# Tuning a nanobody against an SH3b domain-containing protein

The target was an SH3b domain-containing protein from Actinoplanes, possibly just one domain of it, and the binder was a 119-residue nanobody.

Target sequence: MAAAVFVVPDAALAAGNNSISGTTNTNGTARQGALRHKTDTSAIKVNLQNNISDGLCLEFRNASTGATIGKEVCWYRGETGAHIIANSAGKQDFYIVFWPEDYTTGNRDRDFSGIAYY

Starting design: QVQLQESGGGLVQAGGSLRLSCAASGSTFRIDNMGWYRQAPGKLRELVAAINFRGKAAYADSVKGRFTISRDNAKNTVYLQMNSLKAEDTAVYYCNAKQLRGGREYEYWGQGTQVTVSS

The predicted pose of the binder on its target:
């Protein structure tokens, strides 16, 4: 019998759904996403919902100072799922800066999507 | 404004090596991406190698295994070690830098340094 376990969302992460997406550069260089606003002191977490051929690394960067918030996290080729960026972080505006974890030249799928909790 | 200063170009015999350097100055913001492009006469400018601030590098197929890009973030300097040089590597090499700040991408170019590989 297939598992009938109903996955209940983490209650700490139910405060909002913050979709993220982007395309990594073919030459491995970093890109940044849109301006985002953190309005409380909760944790920062990213749940990557698809794998991409070159993997994905990202960091949250304070929009005013450029300082990294919490830690850089990476998913290797074939990985999905959640990584914690910070167990707590203050109210601030930020950008997500991202790049491929391991890349090759050529026409590989570099589009990622996921959910950020902040 | 970021200013880029290349050095290390010159004349070298085929099979030889050169090391290019490019120092960036004029900004307190992180330089997220640095790289080298080249342009031979009559050809389009092409990417040779790029490197992000975490040290992840990319190379054009024509230089893989022969060229190595690296950077020193404390000095805001990018290097290109060019080994096993071929006549087809003859070109003007341009340093490139990009900053990701304020929702914008700022791009800067050096003046270029000539690399000539003789037979």
């Amino acid at each position: 019998m297939a598992a009938a376990v109903f996955v209940v969302p983490d209650a700490a992460l139910a405060a909002g759904n913050n979709s993220i997406s982007g395309t990594t550069n073919t030459n491995g260089t970093a890109r940044q996403g849109a301006l985002r606003h953190k309005t409380d002191t909760s944790a920062i977490k990213v749940n990557l919902q698809n794998n991409i051929s070159d993997g994905l690394c990202l960091e949250f960067r304070n929009a005013s100072t450029g300082a990294t918030i919490g830690k850089e996290v990476c998913w290797y080729r074939g990985e999905t799922g959640a990584h914690i960026i910070a167990n707590s972080a203050g109210k601030q505006d930020f950008y997500i800066v991202f790049w491929p974890e391991d890349y090759t030249t050529g026409n590989r799928d570099r589009d990622f999507s996921g959910i950020a909790y902040y | 404004q970021v200013q880029l200063q290349e050095s290390g170009g010159g004349l070298v015999q085929a099979g030889g090596s050169l090391r290019l350097s490019c120092a960036a100055s004029g900004s307190t913001f992180r330089i997220d991406n640095m790289g080298w492009y080249r342009q031979a006469p009559g050809k389009l400018r092409e990417l040779v190698a790029a490197i992000n601030f975490r040290g992840k590098a990319a190379y054009a197929d024509s230089v893989k295994g022969r060229f190595t890009i690296s950077r020193d973030n404390a000095k805001n300097t990018v290097y290109l070690q060019m080994n096993s040089l071929k006549a087809e590597d003859t070109a003007v090499y341009y340093c490139n830098a990009k900053q990701l700040r304020g929702g914008r991408e700022y791009e800067y170019w050096g003046q270029g340094t000539q690399v000539t590989v003789s037979s």

All structures and shifts in binding were computed, and none was checked by experiment. Residues are numbered sequentially along each chain, without an antibody numbering scheme.

The starting design met the target with all three binding loops. In CDR1, Arg30 and Asp32 formed salt bridges with target Glu59 and Arg61 respectively, while Asn33 lay against target Thr29 and Ala30. In CDR2, Arg54 paired with target Glu59 and Glu72, and Lys56 with target Glu101. In CDR3, Leu100 rested along the target loop from Ala30 to Gln32.

Each design below was made from, and compared with, the best so far, called the reference. Changes were carried forward only when a design ranked higher.

## 1. Asn52 to Thr and Arg104 to Asp

Asn52 in CDR2 grazed target Gly28, Thr29, Ala30 and Trp99, while the backbone of Arg104 in CDR3 hydrogen-bonded to target Gln32. With threonine and aspartate in their places, the design ranked lower. It had no reliable pose, and the effects of the branched side chain and the reversed charge could not be separated.

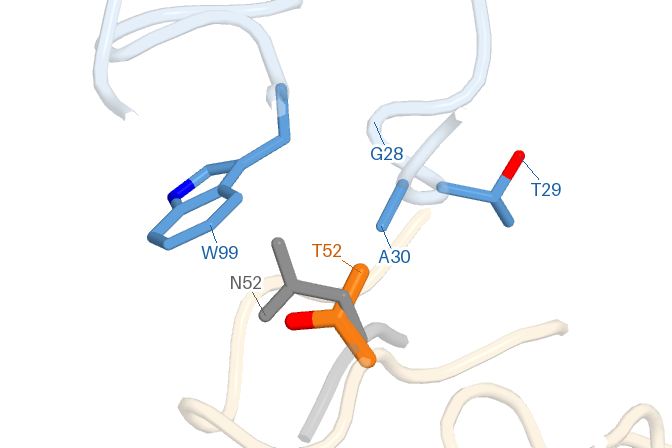
Asn52 to Thr near target Gly28, Thr29, Ala30 and Trp99, with the old side chain gray, the new one orange and target residues blue. The close-ups each come from a single predicted structure, whose polar contacts are dashed; the text counts only contacts that most of the models share.

## 2. Arg30 to Tyr

Besides pairing with target Glu59, Arg30 in CDR1 hydrogen-bonded to target Thr68 and leaned on the similarly charged target Arg61. Tyrosine was predicted to destabilize the complex. Its placement was uncertain, but a neutral ring cannot form a salt bridge, which may explain the loss.

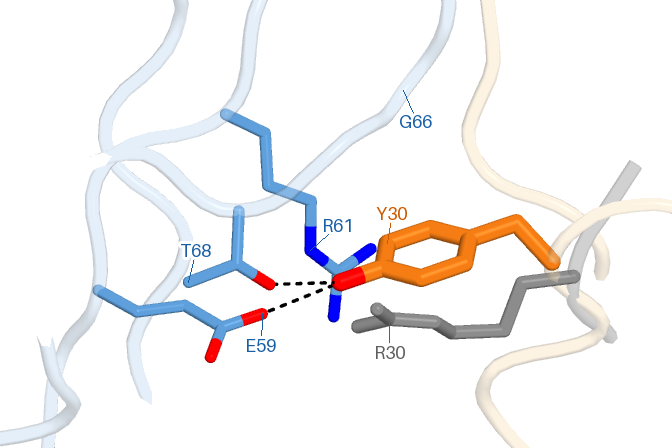
Arg30 to Tyr beside target Glu59, Arg61 and Thr68.

## 3. Asn52 to Leu and Lys56 to Ser

Both changes fell in CDR2, where Asn52 lightly touched the target's Gly28 loop and Lys56 bonded to both the side chain and backbone of target Glu101. The predicted effect was negative, and no dependable pose emerged. Losing either the polar amide or the charge pair could have been responsible.

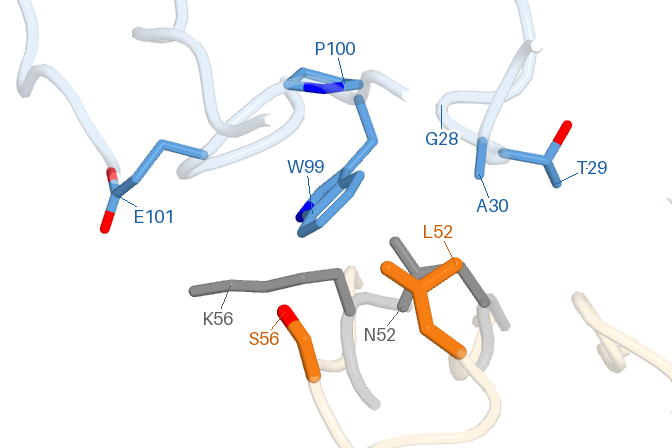
Asn52 to Leu and Lys56 to Ser near target Gly28, Trp99 and Glu101.

## 4. Arg54 to Glu and Leu100 to Glu

Arg54 in CDR2 bridged target Glu59 and Glu72 and lay on Trp99. Leu100 in CDR3 covered target Ala30, Arg31 and Gln32, its backbone bonding to Arg61. Turning both into glutamate was predicted to be harmful and left the pose unresolved. Repulsion from the target's glutamates and loss of leucine's nonpolar packing were both plausible causes.

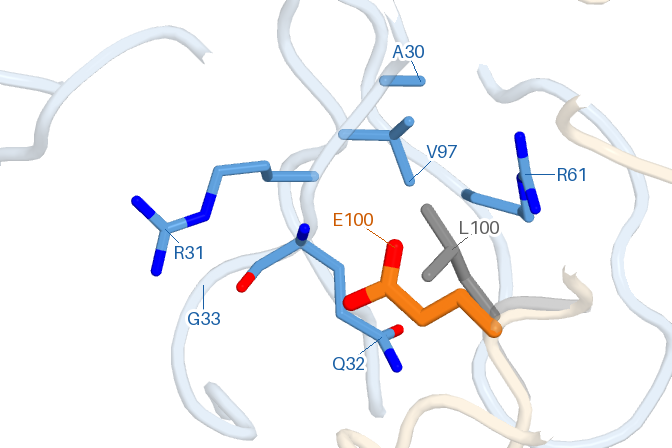
Leu100 to Glu, overlaid on the reference pose, with target Ala30, Arg31, Gln32 and Arg61.

## 5. Asn52 to Phe

Here Asn52, in glancing contact with target Gly28, Thr29, Ala30 and Trp99, was changed alone. The phenylalanine design ranked lower and could not be placed with confidence. Light contact need not mean spare room, and the ring may have been too large for the gap.

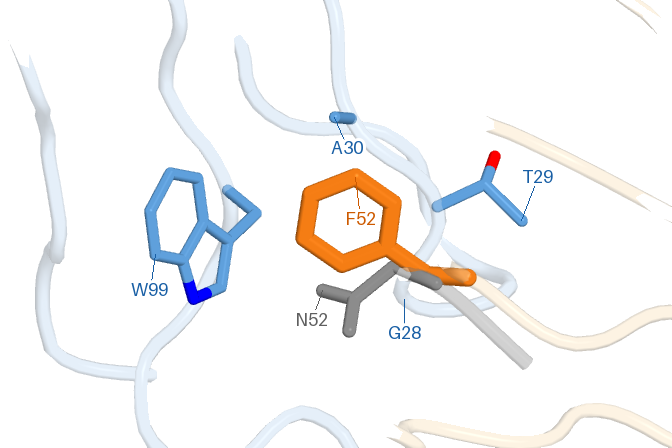
Asn52 to Phe among target Gly28, Thr29, Ala30 and Trp99.

## 6. Arg101 to Tyr

Arg101 in CDR3 only brushed target Gln32. Tyrosine was predicted to be harmless but offered no gain, so it was not kept. The ring skimmed target Gln32 and Ala63. Elsewhere, binder Asn52 gained a hydrogen bond to the backbone of target Gly28, and framework Leu47 lost its packing against target Asn27. The side chain at 101 seemed to contribute little in this pose.

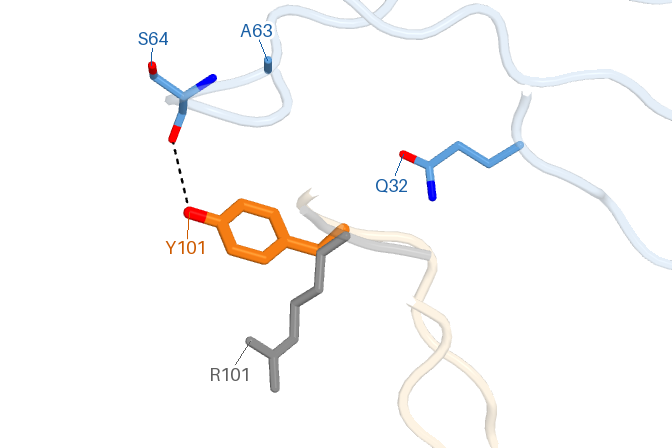
Arg101 to Tyr near target Gln32, Ala63 and Ser64.

## 7. Asn52 to His and Arg54 to Glu

In CDR2, Asn52 sat at the edge of the target's Gly28 loop, and Arg54 faced target Glu59, Glu72 and Trp99. Together, histidine and glutamate were predicted to destabilize the complex, and no trustworthy pose was found. An acid facing other acids was a likely liability, although the histidine ring could also have crowded the loop.

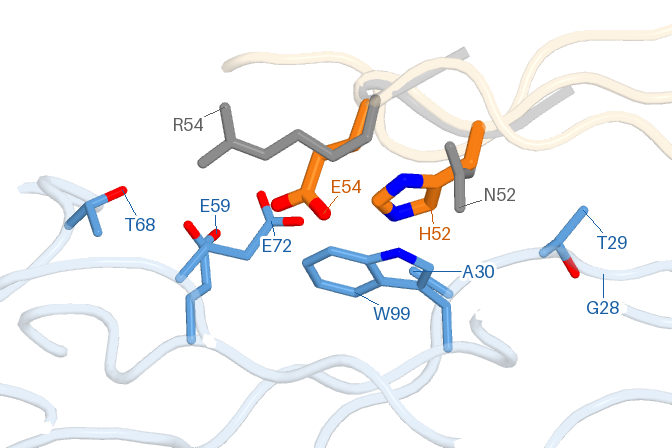
Asn52 to His and Arg54 to Glu, overlaid on the reference pose, with target Gly28, Glu59, Glu72 and Trp99.

## 8. Tyr59 to Trp

Tyr59 in CDR2 had no consistent contact with the target. With tryptophan there, the design ranked about level with the reference, which stayed in place. The larger ring only just reached target Tyr103 and Thr105, probably too lightly to matter.

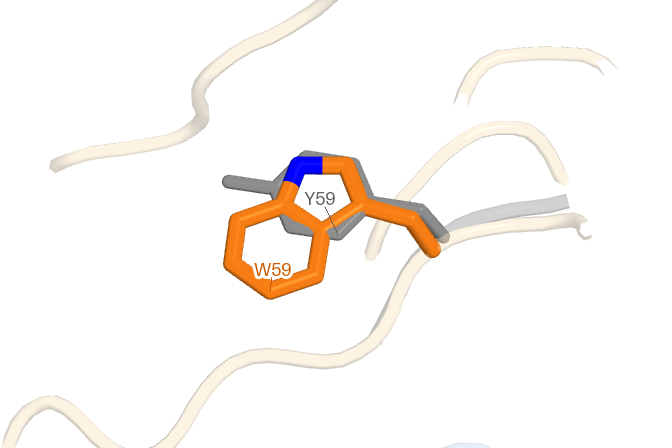
Tyr59 to Trp, with no target residue near enough to be drawn.

## 9. Ala50 to Gly

Ala50 in CDR2 made faint contact with target Asn27 and Thr29. Removing its methyl group had a negative predicted effect and left the pose in doubt. Such slight contacts hardly explained the result, but glycine's flexibility may have loosened the base of the loop.

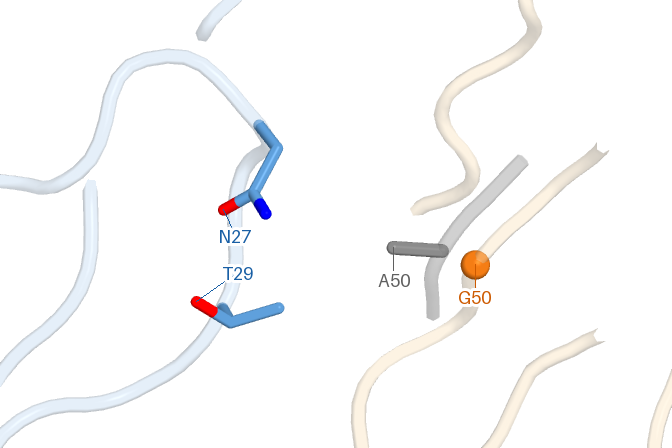
Ala50 to Gly beside target Asn27 and Thr29.

## 10. Arg104 to Tyr

Arg104 in CDR3 used its backbone to hydrogen-bond to target Gln32. The predicted effect of tyrosine was neutral, and the change was dropped. Tyr104 merely grazed Gln32, suggesting that neither that bond nor the positive charge was essential.

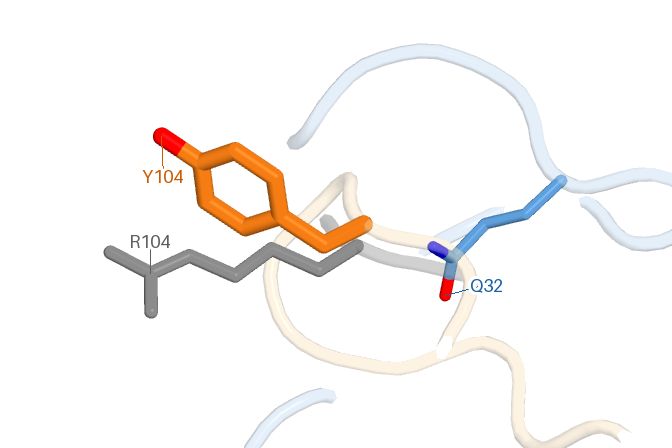
Arg104 to Tyr next to target Gln32.

## 11. Arg30 to Gly

This change removed the CDR1 side chain that reached target Glu59, Arg61 and Thr68. The design ranked lower, with no convincing pose. Since both a large and a tiny neutral residue had now fared worse, the missing positive charge looked like a shared cause.

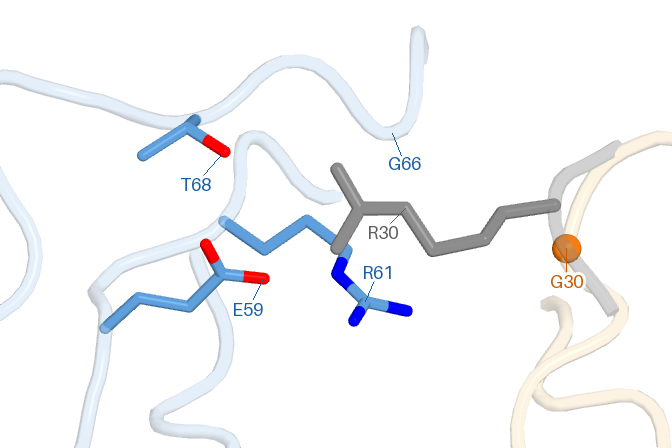
Arg30 to Gly, overlaid on the reference pose, with target Glu59, Arg61 and Thr68.

## 12. Arg30 to Lys

Arg30 sat between attraction to target Glu59 and repulsion from target Arg61, while bonding to Thr68. With lysine, the design ranked far higher and became the reference.

Lys30 kept the salt bridge and hydrogen bond, and stayed near Arg61 without pressing against it. The pose also shifted: binder Phe29 settled on target Thr65, Leu100 reached target Val97, and the Gly102 backbone bonded to target Gln32. Lysine's compact amine may have supplied the needed charge while letting the loops sit better than arginine's broad guanidinium group did.

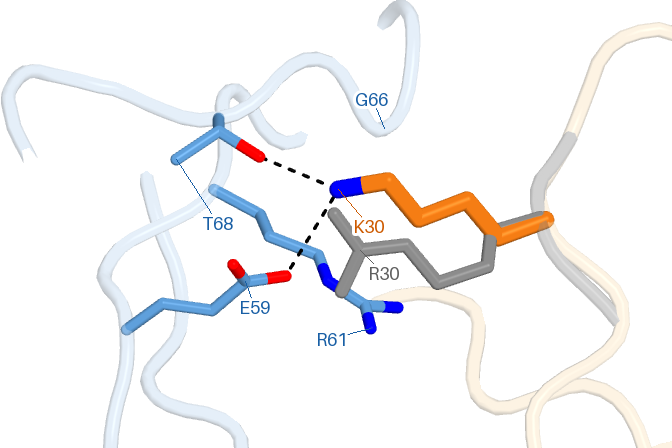
Arg30 to Lys, with the old binder overlaid on the new pose, near target Glu59, Arg61 and Thr68.

## 13. Glu105 to Tyr and Glu107 to Tyr

In the new reference, CDR3 residues Glu105 and Glu107 formed backbone-to-backbone hydrogen bonds with target Val7 and Val5 respectively. Tyrosines at both positions were predicted to be very harmful, and the pose became uncertain. Backbone bonds do not directly involve side chains, so the cause was unclear, though added bulk or lost charge might have disturbed this strand-like pairing.

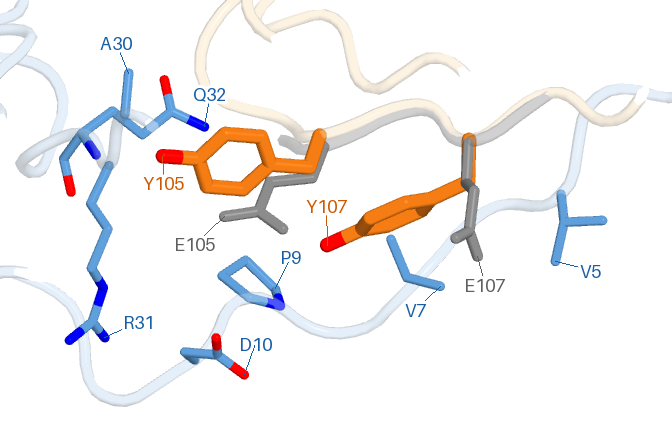
Glu105 to Tyr and Glu107 to Tyr, overlaid on the reference pose, with target Val5, Val7 and Arg31.

## 14. Phe29 to Tyr and Gly102 to Tyr

Phe29 in CDR1 lay on target Thr65 and Gly66, and the backbone of Gly102 in CDR3 bonded to target Gln32. The double tyrosine design ranked far lower.

Tyr29 kept its packing only against Gly66, while Tyr102 traded the Gln32 bond for contact with target Ala63. Binder Ala58 gained a backbone hydrogen bond to target Tyr103. The added hydroxyl may have unseated the ring at 29, or CDR3 may have needed glycine's flexibility.

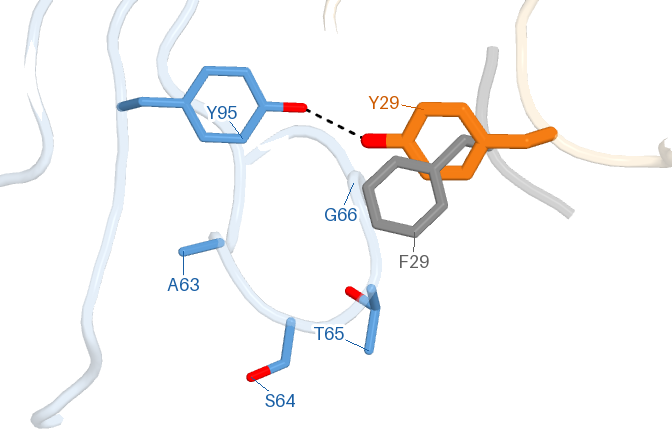
Phe29 to Tyr near target Ala63, Ser64, Thr65 and Gly66.

## 15. Ala58 to Trp

Ala58 in CDR2 rested against target Asn27 and Tyr103. Tryptophan was predicted to stabilize the complex, and it joined Lys30 in the reference. Trp58 kept both contacts, and its backbone hydrogen-bonded to Tyr103. That bond had also appeared with alanine in design 14, so the benefit may have come from the broad ring covering these target loops more fully.

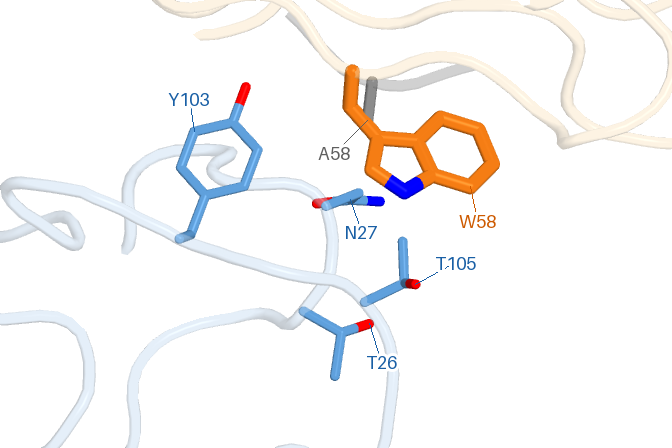
Ala58 to Trp with target Thr26, Asn27, Tyr103 and Thr105.

## 16. Lys56 to Leu and Arg101 to Ile

By now, Lys56 in CDR2 lay on target Tyr103 and bonded to the backbone of target Glu101, without its original salt bridge. The backbone of Arg101 in CDR3 bonded to target Gln32. The predicted effect of leucine and isoleucine together was positive, and both were carried forward.

Leu56 stayed on Tyr103 but gave up the Glu101 bond, while Ile101 only brushed target Gln32, Ala63 and Tyr95. Binder Phe29 gained contact with target Ser64, Lys30 bonded to the backbone of target Gly66, and Gly102 lost its bond to Gln32. Leucine may have suited the aromatic surface better than an unpaired charge, but neither change was tested alone.

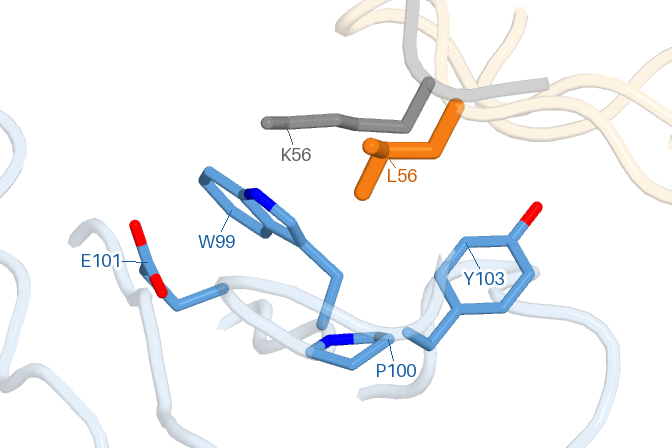
Lys56 to Leu beside target Trp99, Pro100, Glu101 and Tyr103.

## 17. Asn52 to Arg

In this reference, Asn52 in CDR2 hydrogen-bonded to the backbone of target Gly28. Arginine was predicted to destabilize the complex greatly, and it yielded no reliable pose. As with phenylalanine, a large side chain probably could not fit where the short amide did.

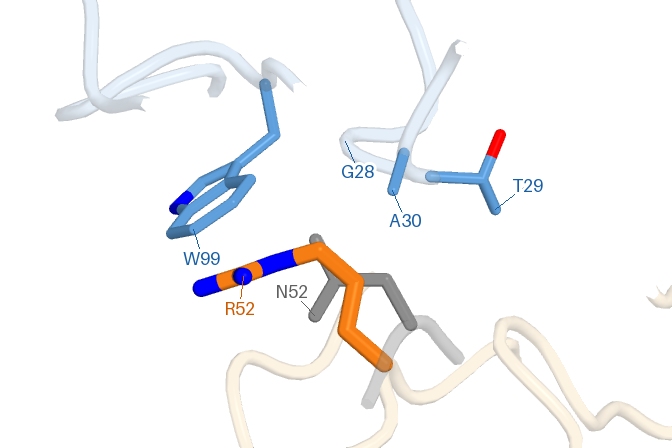
Asn52 to Arg among target Gly28, Thr29, Ala30 and Trp99.

## 18. Asp32 to Phe and Phe53 to Tyr

Asp32 in CDR1 paired with target Arg61, and Phe53 in CDR2 nestled against target Ala30, Glu59 and Trp99. With phenylalanine at 32 and tyrosine at 53, the design ranked far lower, and its placement was unclear. The cost could have come from removing the salt bridge, pushing a hydroxyl into a packed site, or both.

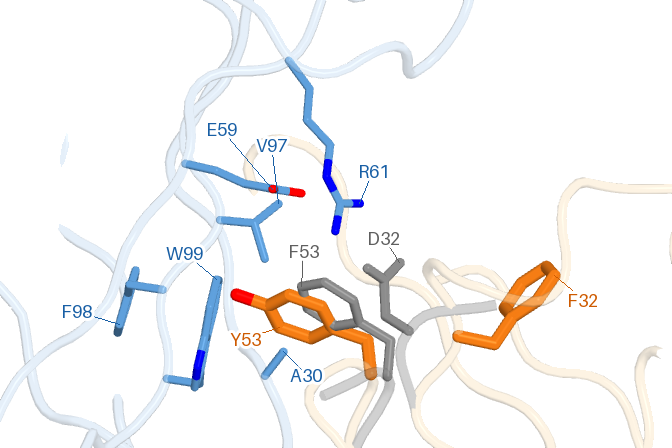
Asp32 to Phe and Phe53 to Tyr, overlaid on the reference pose, with target Ala30, Glu59, Arg61 and Trp99.

## The final design

Design 16 was the best overall, carrying Arg30 to Lys, Lys56 to Leu, Ala58 to Trp and Arg101 to Ile. It ranked far higher than the starting design, and its interface was predicted with confidence.

Final sequence: QVQLQESGGGLVQAGGSLRLSCAASGSTFKIDNMGWYRQAPGKLRELVAAINFRGLAWYADSVKGRFTISRDNAKNTVYLQMNSLKAEDTAVYYCNAKQLIGGREYEYWGQGTQVTVSS

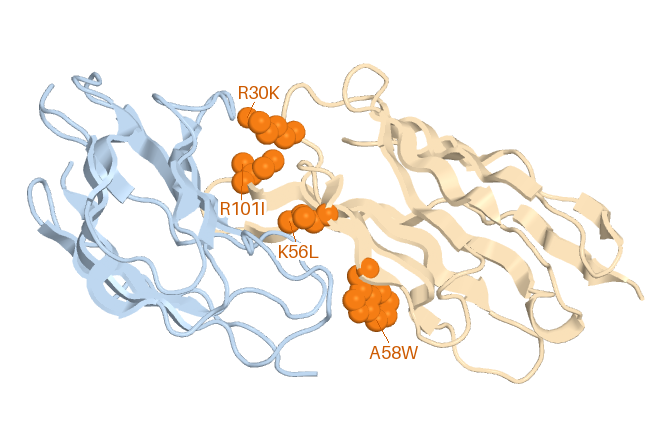
The final complex, with the target pale blue, the binder pale orange and the side chains that differ from the start as orange spheres.

## What this target wants from a binder

The predictions favored complementary charges over the target's strands: binder Lys30 against Glu59, Asp32 against Arg61, and Arg54 against Glu72. The evidence was clearest at position 30, where lysine far outranked arginine and both neutral replacements fell below it. Asp32 and Arg54 were changed only alongside other residues, so their individual importance was less certain.

Around those charges, the favored design used aromatic and nonpolar side chains: Phe29 on target Ser64 to Gly66, Phe53 by target Trp99, Leu56 on target Tyr103, Trp58 on target Asn27, and Leu100 along target Ala30 to Gln32. Of these, only Trp58 had its predicted benefit isolated. The short amides of binder Asn33 and Asn52 bonded to the target backbone at Ala30 and Gly28.

The predictions argued against bulk at binder position 52 and glycine at 50. Paired changes also cautioned against acids at 54 and 100, and against tyrosines at 29, 53, 102, 105 and 107. At the lightly engaged positions 59, 101 and 104, new aromatic side chains were predicted to be harmless but brought no gain.